# Editing a minibinder against 3'-phosphatase 5'-polynucleotide kinase

The most distinctive residue at this site on 3'-phosphatase 5'-polynucleotide kinase is a phenylalanine, which the starting minibinder surrounds with side chains from two helices. Every structure here is computed, and every change in binding is a prediction rather than a measurement.

Target sequence: MSSFTRRLPPRLHQVSRDKEHSGGRVNYYLAKVEHPRREDQPPYQAECEDIISALGMTFDEGCAFKAIWRSASARTFGGGKAGHDPVYDAQKVQHYGRQMEHVARHKVLSPLEKACTLGTGE

Starting binder: QQQETQKLVDIYDRYFPGASTEGVTEDTIILALNELHPEIYRQGLADIPDDVYDELFEARRAGDKARILRIIANLIRAAQETARRRQQ

In silico complex, binder last:
């Protein structure tokens, strides 16, 4: 067993998860696409986290996307995540957008991203 | 444990050696999260409740580096637990 695991705090967030919908299975992370743009695509059920995964979204992209998604779901269908606050979701989107802007302006690159740019000679 | 989830631990240790906040900046946190997040999804281990993301948002707003590092470690622990469940 690694020392990393033993130094981690208790899993307090698991208790909250048991009281509410969790993972990608909750109704406010689902959207029925009734009129898909592709001609040969029948209507389908979209899951928010499938899109995050398919696009390989960064952390800040995924978090902003989830906040926009569940805020729109709550507005359109009522209900949604327990304790939902549209102001709070908007604050999250602003925060994550600010982080995305910072990364873009300052060329904050991971080791993988740096490796991809080395082949340009600059 | 799976060798694949060790990649997540290795990422954490690279950005936060010794789980220390020394030298940790906002950029350090951004880079670590943006390397971890796609890898968790690539491994199919994304099963993290929204309240963990909310806690991280609050910790980042507060500039509480020690809390941020603990929450990021919890994201990795949650992914490791998901991997264990899939093996049973």
């Amino acid at each position: 067993m690694s020392s990393f695991t033993r130094r981690l705090p208790p899993r307090l967030h698991q208790v909250s998860r048991d009281k509410e919908h969790s993972g990608g299975r909750v109704n406010y992370y689902l959207a029925k696409v009734e009129h898909p743009r592709r001609e040969d695509q029948p209507p389908y059920q979209a899951e928010c986290e499938d899109i995050i995964s398919a696009l390989g979204m960064t952390f800040d992209e995924g978090c902003a996307f989830k906040a926009i998604w569940r805020s729109a779901s709550a507005r359109t269908f009522g209900g949604g995540k327990a304790g939902h606050d549209p102001v709070y979701d908007a604050q999250k989107v602003q925060h994550y957008g600010r982080q995305m802007e910072h990364v873009a302006r300052h060329k904050v690159l991971s080791p993988l991203e740096k490796a991809c740019t080395l082949g340009t000679g600059e | 444990q799976q060798q694949e989830t060790q990649k997540l631990v290795d990422i954490y240790d690279r950005y936060f050696p010794g789980a220390s906040t020394e030298g940790v900046t906002e950029d350090t946190i951004i880079l670590a999260l943006n390397e971890l997040h796609p890898e968790i999804y690539r491994q199919g281990l994304a099963d993290i409740p929204d309240d963990v993301y909310d806690e991280l948002f609050e910790a980042r707003r507060a500039g509480d580096k020690a809390r941020i590092l603990r929450i990021i470690a919890n994201l990795i622990r949650a992914a490791q637990e998901t991997a264990r469940r899939r093996q049973q």

That phenylalanine is target F59, and its neighbors on the binder include L33, H37, Y53 and L56. Each round edits the current lead, which is initially the starting binder. Edited positions always belong to the binder.

## Round 1: N34R + D51N + A73V

N34 rests against target T58 and hydrogen-bonds to the backbone of target F59. D51 grazes target H13, and A73 sits against target F4.

Predicted binding is far weaker, and the edits are dropped. The variant cannot be placed reliably. Arginine may be too long to reproduce asparagine's backbone bond, though the other edits could contribute.

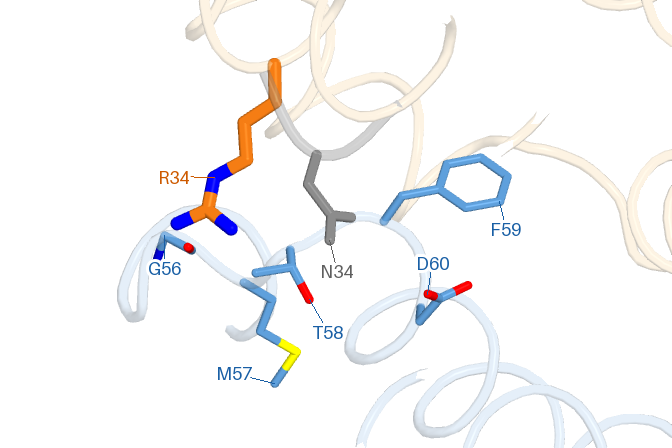
N34R laid onto the lead's pose near target T58 and F59, with the old side chain gray, the new one orange and target residues blue. Dashes in these pictures mark polar contacts in a single prediction; a bond that most other predictions lack is treated as absent in the text.

## Round 2: F57A + R77K + E81Q

F57, on helix 3, lies against target Y88, K92 and H95. On helix 4, R77 touches target L8, while E81 has no consistent partner.

The variant ranks far worse and is discarded. No dependable binding mode emerges, but removing a large, well-packed ring makes F57A the likeliest cause.

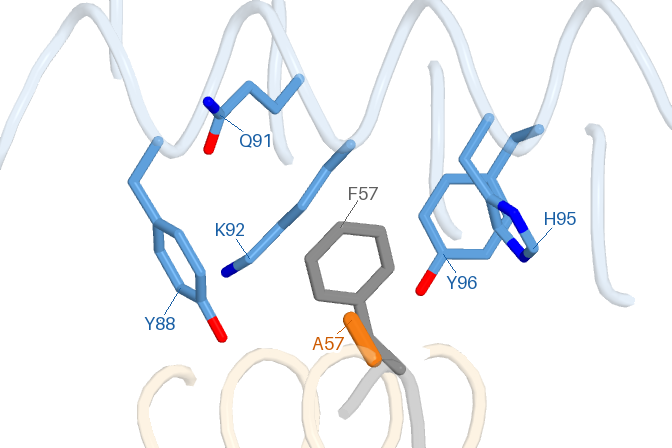
F57A laid onto the lead's pose beside target Y88, K92 and H95.

## Round 3: V9T + Y41F + E81R

V9, on helix 1, contacts target F4, and Y41, on helix 2, covers target E49, I52 and S53. E81 makes no lasting contact.

The modelled interaction gets much weaker, so the current lead stays. The complex is too uncertain to show whether a more polar position 9, the missing hydroxyl or the charge reversal is responsible.

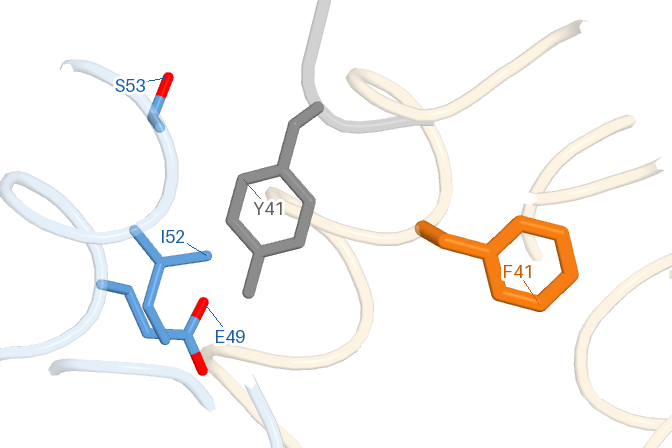
Y41F laid onto the lead's pose beside target E49, I52 and S53.

## Round 4: H37L + R77I + R84Y

H37 hydrogen-bonds to the backbone of target M57 and T58 and leans on target T58 and F59. R77 meets target L8, and R84 has no regular partner.

The set is predicted to be harmless but brings no gain and is not kept. In a shifted pose, L37 still touches target F59, while I77 only brushes target R7. Histidine's backbone bonds therefore seem dispensable in this combination.

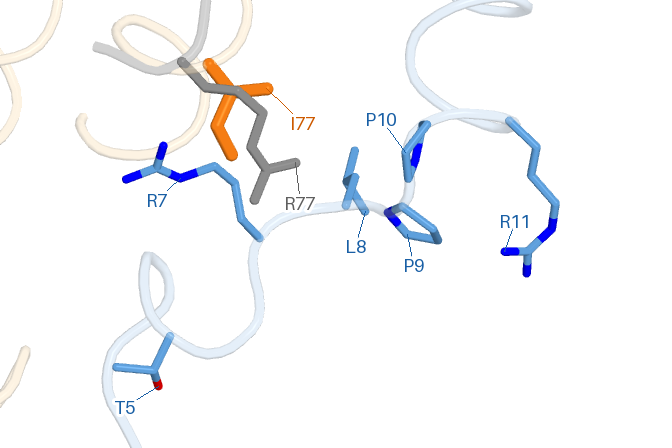
R77I near target R7, L8 and P9.

## Round 5: V9M + H37W

V9 sits against target F4, while H37 touches both target F59 and the backbone just before it.

Predicted affinity increases, and this becomes the current lead. The binder shifts: W37 lies against target F59, M9 has no stable contact, and binder Y41 leaves target I52. The broader aromatic surface of tryptophan plausibly suits the phenylalanine, though neither edit is tested alone.

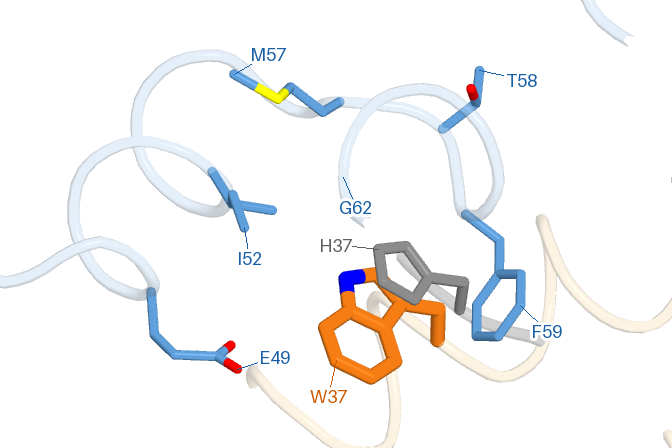
H37W among target I52, M57, T58 and F59.

## Round 6: W37N + A46G + Y53K

W37 and Y53 both contact target F59, and Y53 also reaches target C63. A46, in a loop, has no settled partner.

This combination is predicted to be very harmful and is dropped. The pose moves, and although N37 still touches target F59, K53 lands near target K66 and binder D50 stops packing against target Y29. Losing two rings while bringing positive charges together probably explains it.

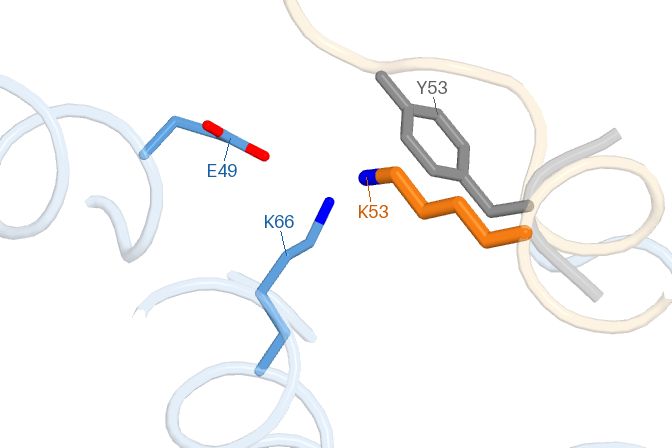
Y53K near target E49 and K66, with the old binder laid onto the new pose.

## Round 7: Y41H + D50N + D54M

Y41 touches target E49. On helix 3, D50 forms salt bridges with target K66 and R70 and hydrogen bonds with target Y28 and Y29. D54 pairs with target K81 and K92.

Predicted affinity decreases sharply, leaving the current lead in place. In the altered pose, H41 meets target I52 and S53, N50 only hydrogen-bonds to target K66, and M54 lies on target Y88 and K92. Neutralizing two acids that face a basic patch is the likely cost.

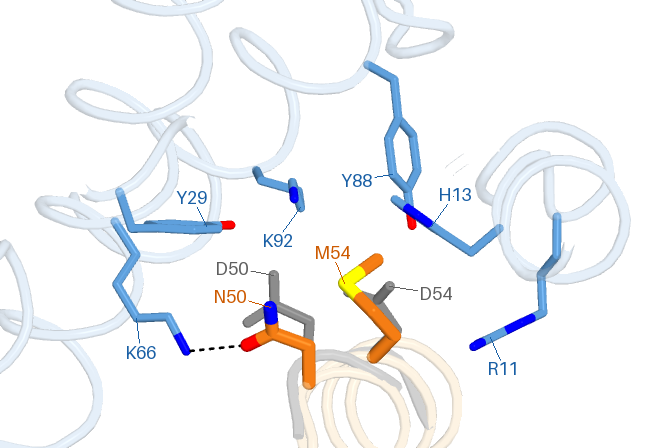
D50N and D54M near target Y29, K66, Y88 and K92, with the old binder laid onto the new pose.

## Round 8: L31M + I48S + D54W

L31 rests on target V108, loop residue I48 has no persistent contact, and D54 bridges target K81 and K92.

The design ranks far worse and is set aside. Its placement is unreliable, so I can only suspect that a bulky, uncharged ring fits poorly between the lysines.

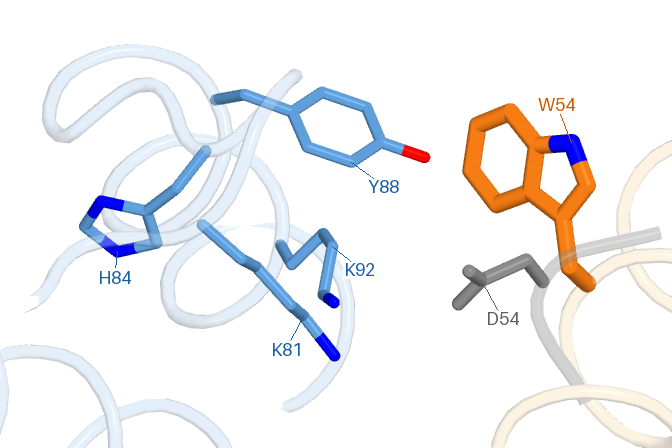
D54W beside target K81, Y88 and K92.

## Round 9: I48S + D50W

I48 does not consistently touch the target, whereas D50 engages target Y28, Y29, K66 and R70.

Again, predicted binding is much weaker, and neither edit stays. W50 lies against target Y29 and K66 without the salt bridges or hydrogen bonds, suggesting that bulk cannot replace a carboxylate here. S48 gains no contact, but it could affect the binder's own loop.

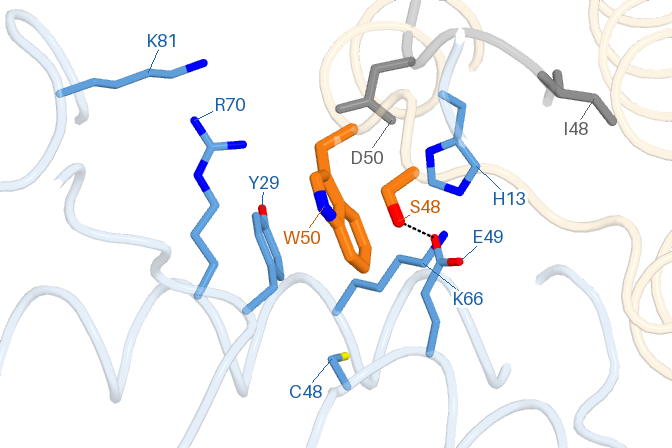
D50W and I48S with target Y29, K66 and R70.

## Round 10: E26L + Y41H + D50V

E26 hydrogen-bonds to target Q99, Y41 touches target E49, and D50 holds its polar network around target K66 and R70.

The result ranks far below the current lead, which is retained. There is no trustworthy pose to inspect, but valine offers neither the charge nor the hydrogen bonding of aspartate, making D50V a reasonable suspect.

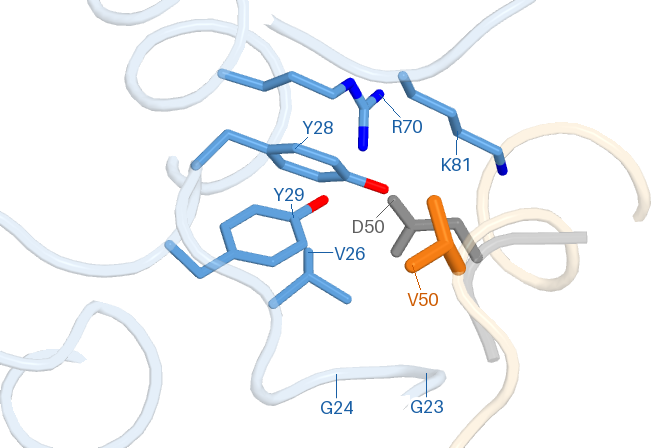
D50V laid onto the lead's pose near target Y28, Y29 and R70.

## Round 11: P38F + P49D

Neither proline has a regular target contact in the current lead. P38 is in helix 2, and P49 is in the loop before helix 3.

Predicted affinity is essentially unchanged, so the pair is not adopted. As the pose shifts, F38 reaches target T58, Y41 regains target I52, and binder D51 pairs with target K81, which D49 only skims. The contacts do not explain the lack of benefit.

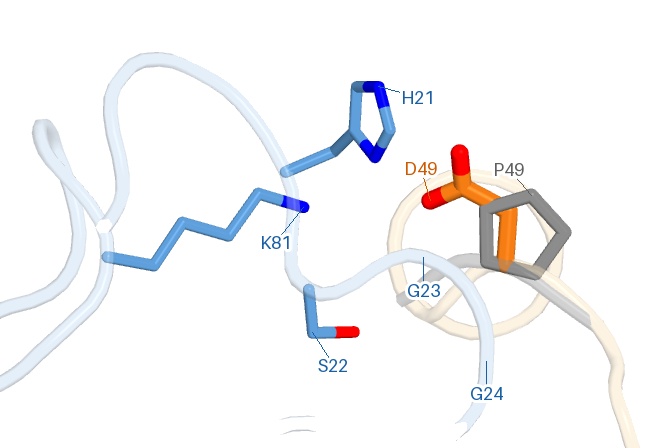
P49D near target S22, G23 and K81.

## Round 12: P38F + Y41F + N74R

Y41 rests on target E49, while P38 and N74 have no steady partners.

The modelled interaction gets stronger, and all three edits enter the current lead. F38 covers target M57 and T58, F41 spans target E49, I52 and S53, and R74 stays unengaged. Binder W37 adds contact with target I52 and hydrogen bonds to the backbone of target M57 and T58. The three rings may seat helix 2 better together, since neither phenylalanine edit came with a gain earlier.

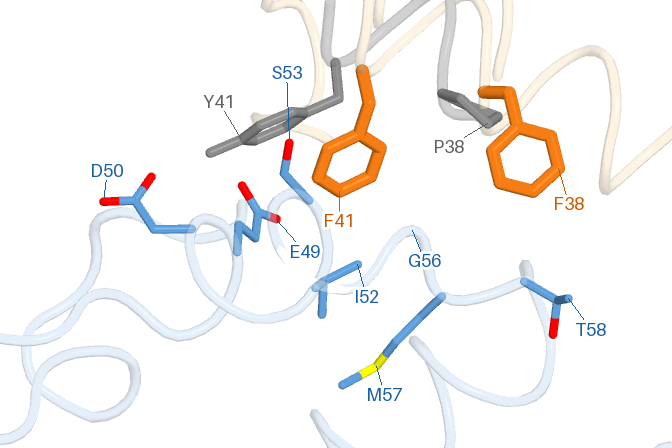
Y41F and P38F against target I52, S53, M57 and T58.

## Round 13: L33S + D54T

L33 flanks target F59, and D54 now makes a salt bridge with target K92.

The pair is predicted to be harmful and is left behind. S33 still touches target F59, while T54 meets target Y88 and hydrogen-bonds to target K92. The contacts survive, but serine offers less nonpolar surface and threonine no charge, and either could account for the loss.

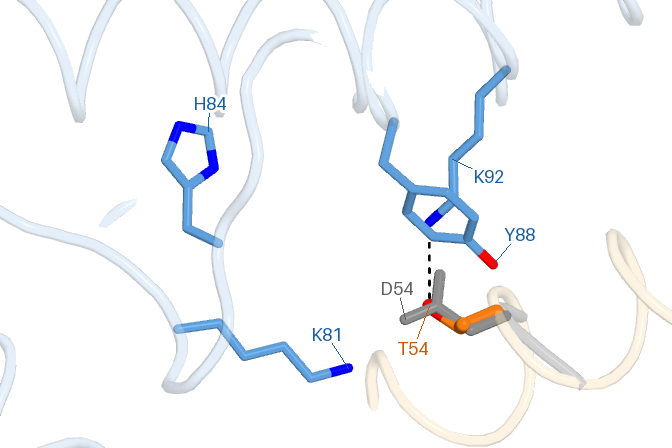
D54T beside target Y88 and K92.

## Round 14: N34V + F41Y + R60Y

N34 bonds to the backbone of target F59, and F41 lies over target E49, I52 and S53. Binder R60 forms a salt bridge with target D60.

A large decrease in predicted affinity rules out this set. The binder adopts a different pose, with V34 and Y60 against target F59 and Y41 hydrogen-bonded to target E49. The lost backbone bond and salt bridge may have fixed its orientation in a way that nonpolar contact cannot.

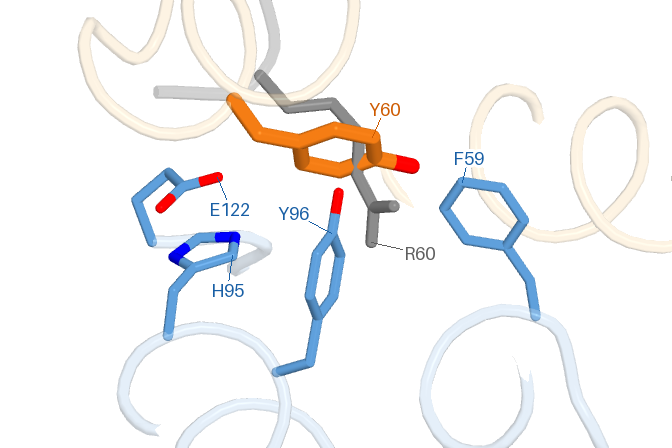
R60Y near target F59, H95 and Y96, with the old binder laid onto the new pose.

## Round 15: D54T + F57A + R60S

Along helix 3, D54 pairs with target K92, F57 nestles among target Y88, Q91, K92 and H95, and R60 pairs with target D60.

Predicted binding is weaker, so the current lead holds. T54 touches target Y88 and K92, A57 meets target H95 and Y96, and S60 hardly reaches target H95. The pose slides, rearranging helix 2's contacts too. Losing a ring and both salt bridges probably loosens helix 3.

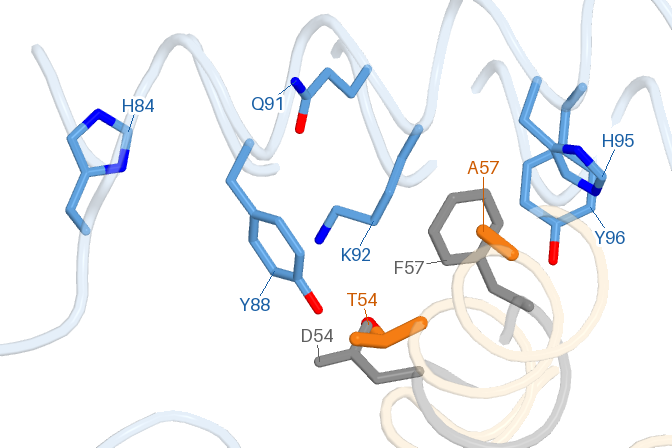
F57A and D54T with target Y88, K92, H95 and Y96.

## Round 16: E26T + D27T + L31E

Early in helix 2, E26 hydrogen-bonds to target Q99. D27 bonds to target H102 and touches target V108, and L31 lies against target V108 and S110.

This variant ranks better and takes over as the current lead. T26 rests on target H102, T27 preserves the aspartate's contacts, and E31 keeps target V108 while forming a salt bridge with target K114. Binder I30 also gains target H102, and binder N34 gains target T58 and P111. The new charge pair and closer packing may both contribute.

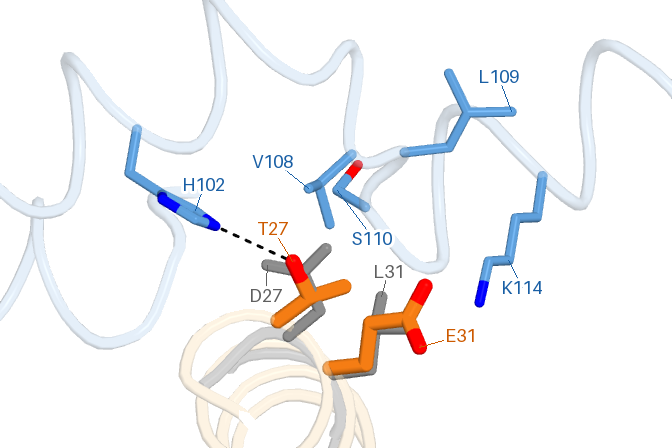
L31E and D27T near target H102, V108 and K114.

## Round 17: F41Y + A46D

F41 sits on target I52 and S53, and A46 lightly brushes target E49.

The ranking stays about level, and the edits are not carried forward. Y41 keeps the packing and adds a hydrogen bond to target E49. However, D46 puts a negative charge near that glutamate, and binder D47 loses its salt bridge with target R25. These effects may cancel.

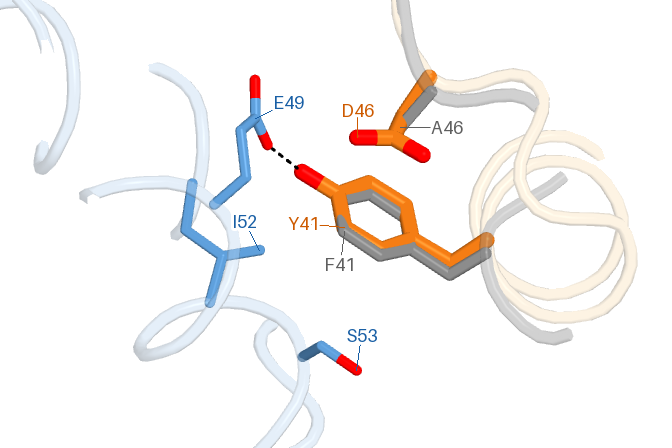
F41Y and A46D beside target E49, I52 and S53.

## Round 18: I30W + D54M + F57T

I30 fits against target H102 and V103, D54 bridges target K81 and K92, and F57 contacts target Y88, Q91, K92 and H95.

The modelled interaction gets far weaker, and the set is rejected. No convincing pose results. Tryptophan may crowd position 30, while the other edits remove charge and aromatic surface from helix 3.

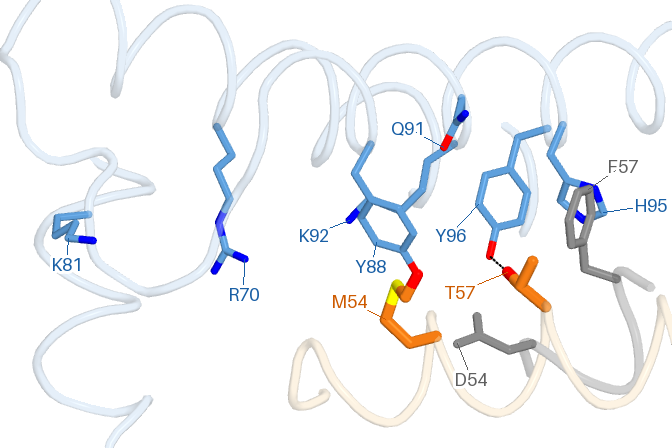
F57T and D54M near target K81, Y88, K92 and H95.

## The resulting design

The best design comes from round 16 and ranks far better than the start. It carries V9M + E26T + D27T + L31E + H37W + P38F + Y41F + N74R, and its interface is predicted with confidence. M9 and R74 make no steady target contact and may simply be passengers.

Final binder: QQQETQKLMDIYDRYFPGASTEGVTTTTIIEALNELWFEIFRQGLADIPDDVYDELFEARRAGDKARILRIIARLIRAAQETARRRQQ

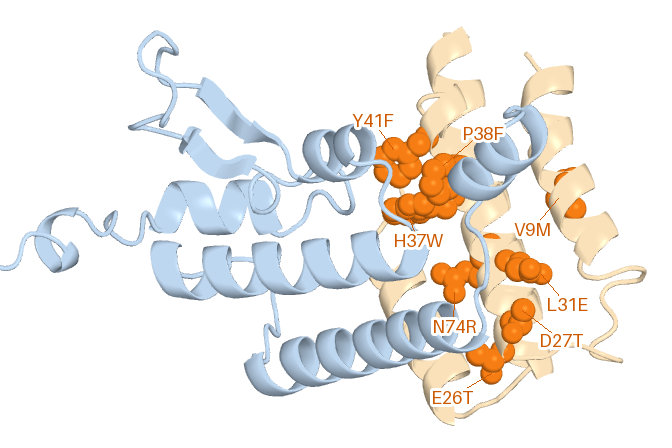
The whole final complex, with the target pale blue, the binder pale orange and side chains that differ from the start as orange spheres.

## What this target wants from a binder

Because the edits always come in groups, preferences at single positions are inferences.

Around target F59 and the stretch from target I52 to T58, the predictions favor aromatic and nonpolar side chains: binder W37, F38, F41 and Y53, supported by L33 and L56. Tyrosine also appears tolerable at position 41. Binder N34 supplies a short amide that bonds to the target backbone.

Along helix 3, they favor complementary charges around a ring. Keep binder D50 facing target K66 and R70, D54 facing target K81 and K92, and R60 facing target D60, with F57 against target Y88 and H95. Early in helix 2, they favor threonines at 26 and 27 and isoleucine at 30 near target H102, plus a glutamate at 31 that reaches target K114.

The predictions argue against neutralizing binder D50 or D54, shrinking F57, or replacing N34 or R60, since every variant that does so ranks worse. They also suggest avoiding a positive charge at binder position 53, beside target K66, and small polar residues in place of the nonpolar ones surrounding target F59.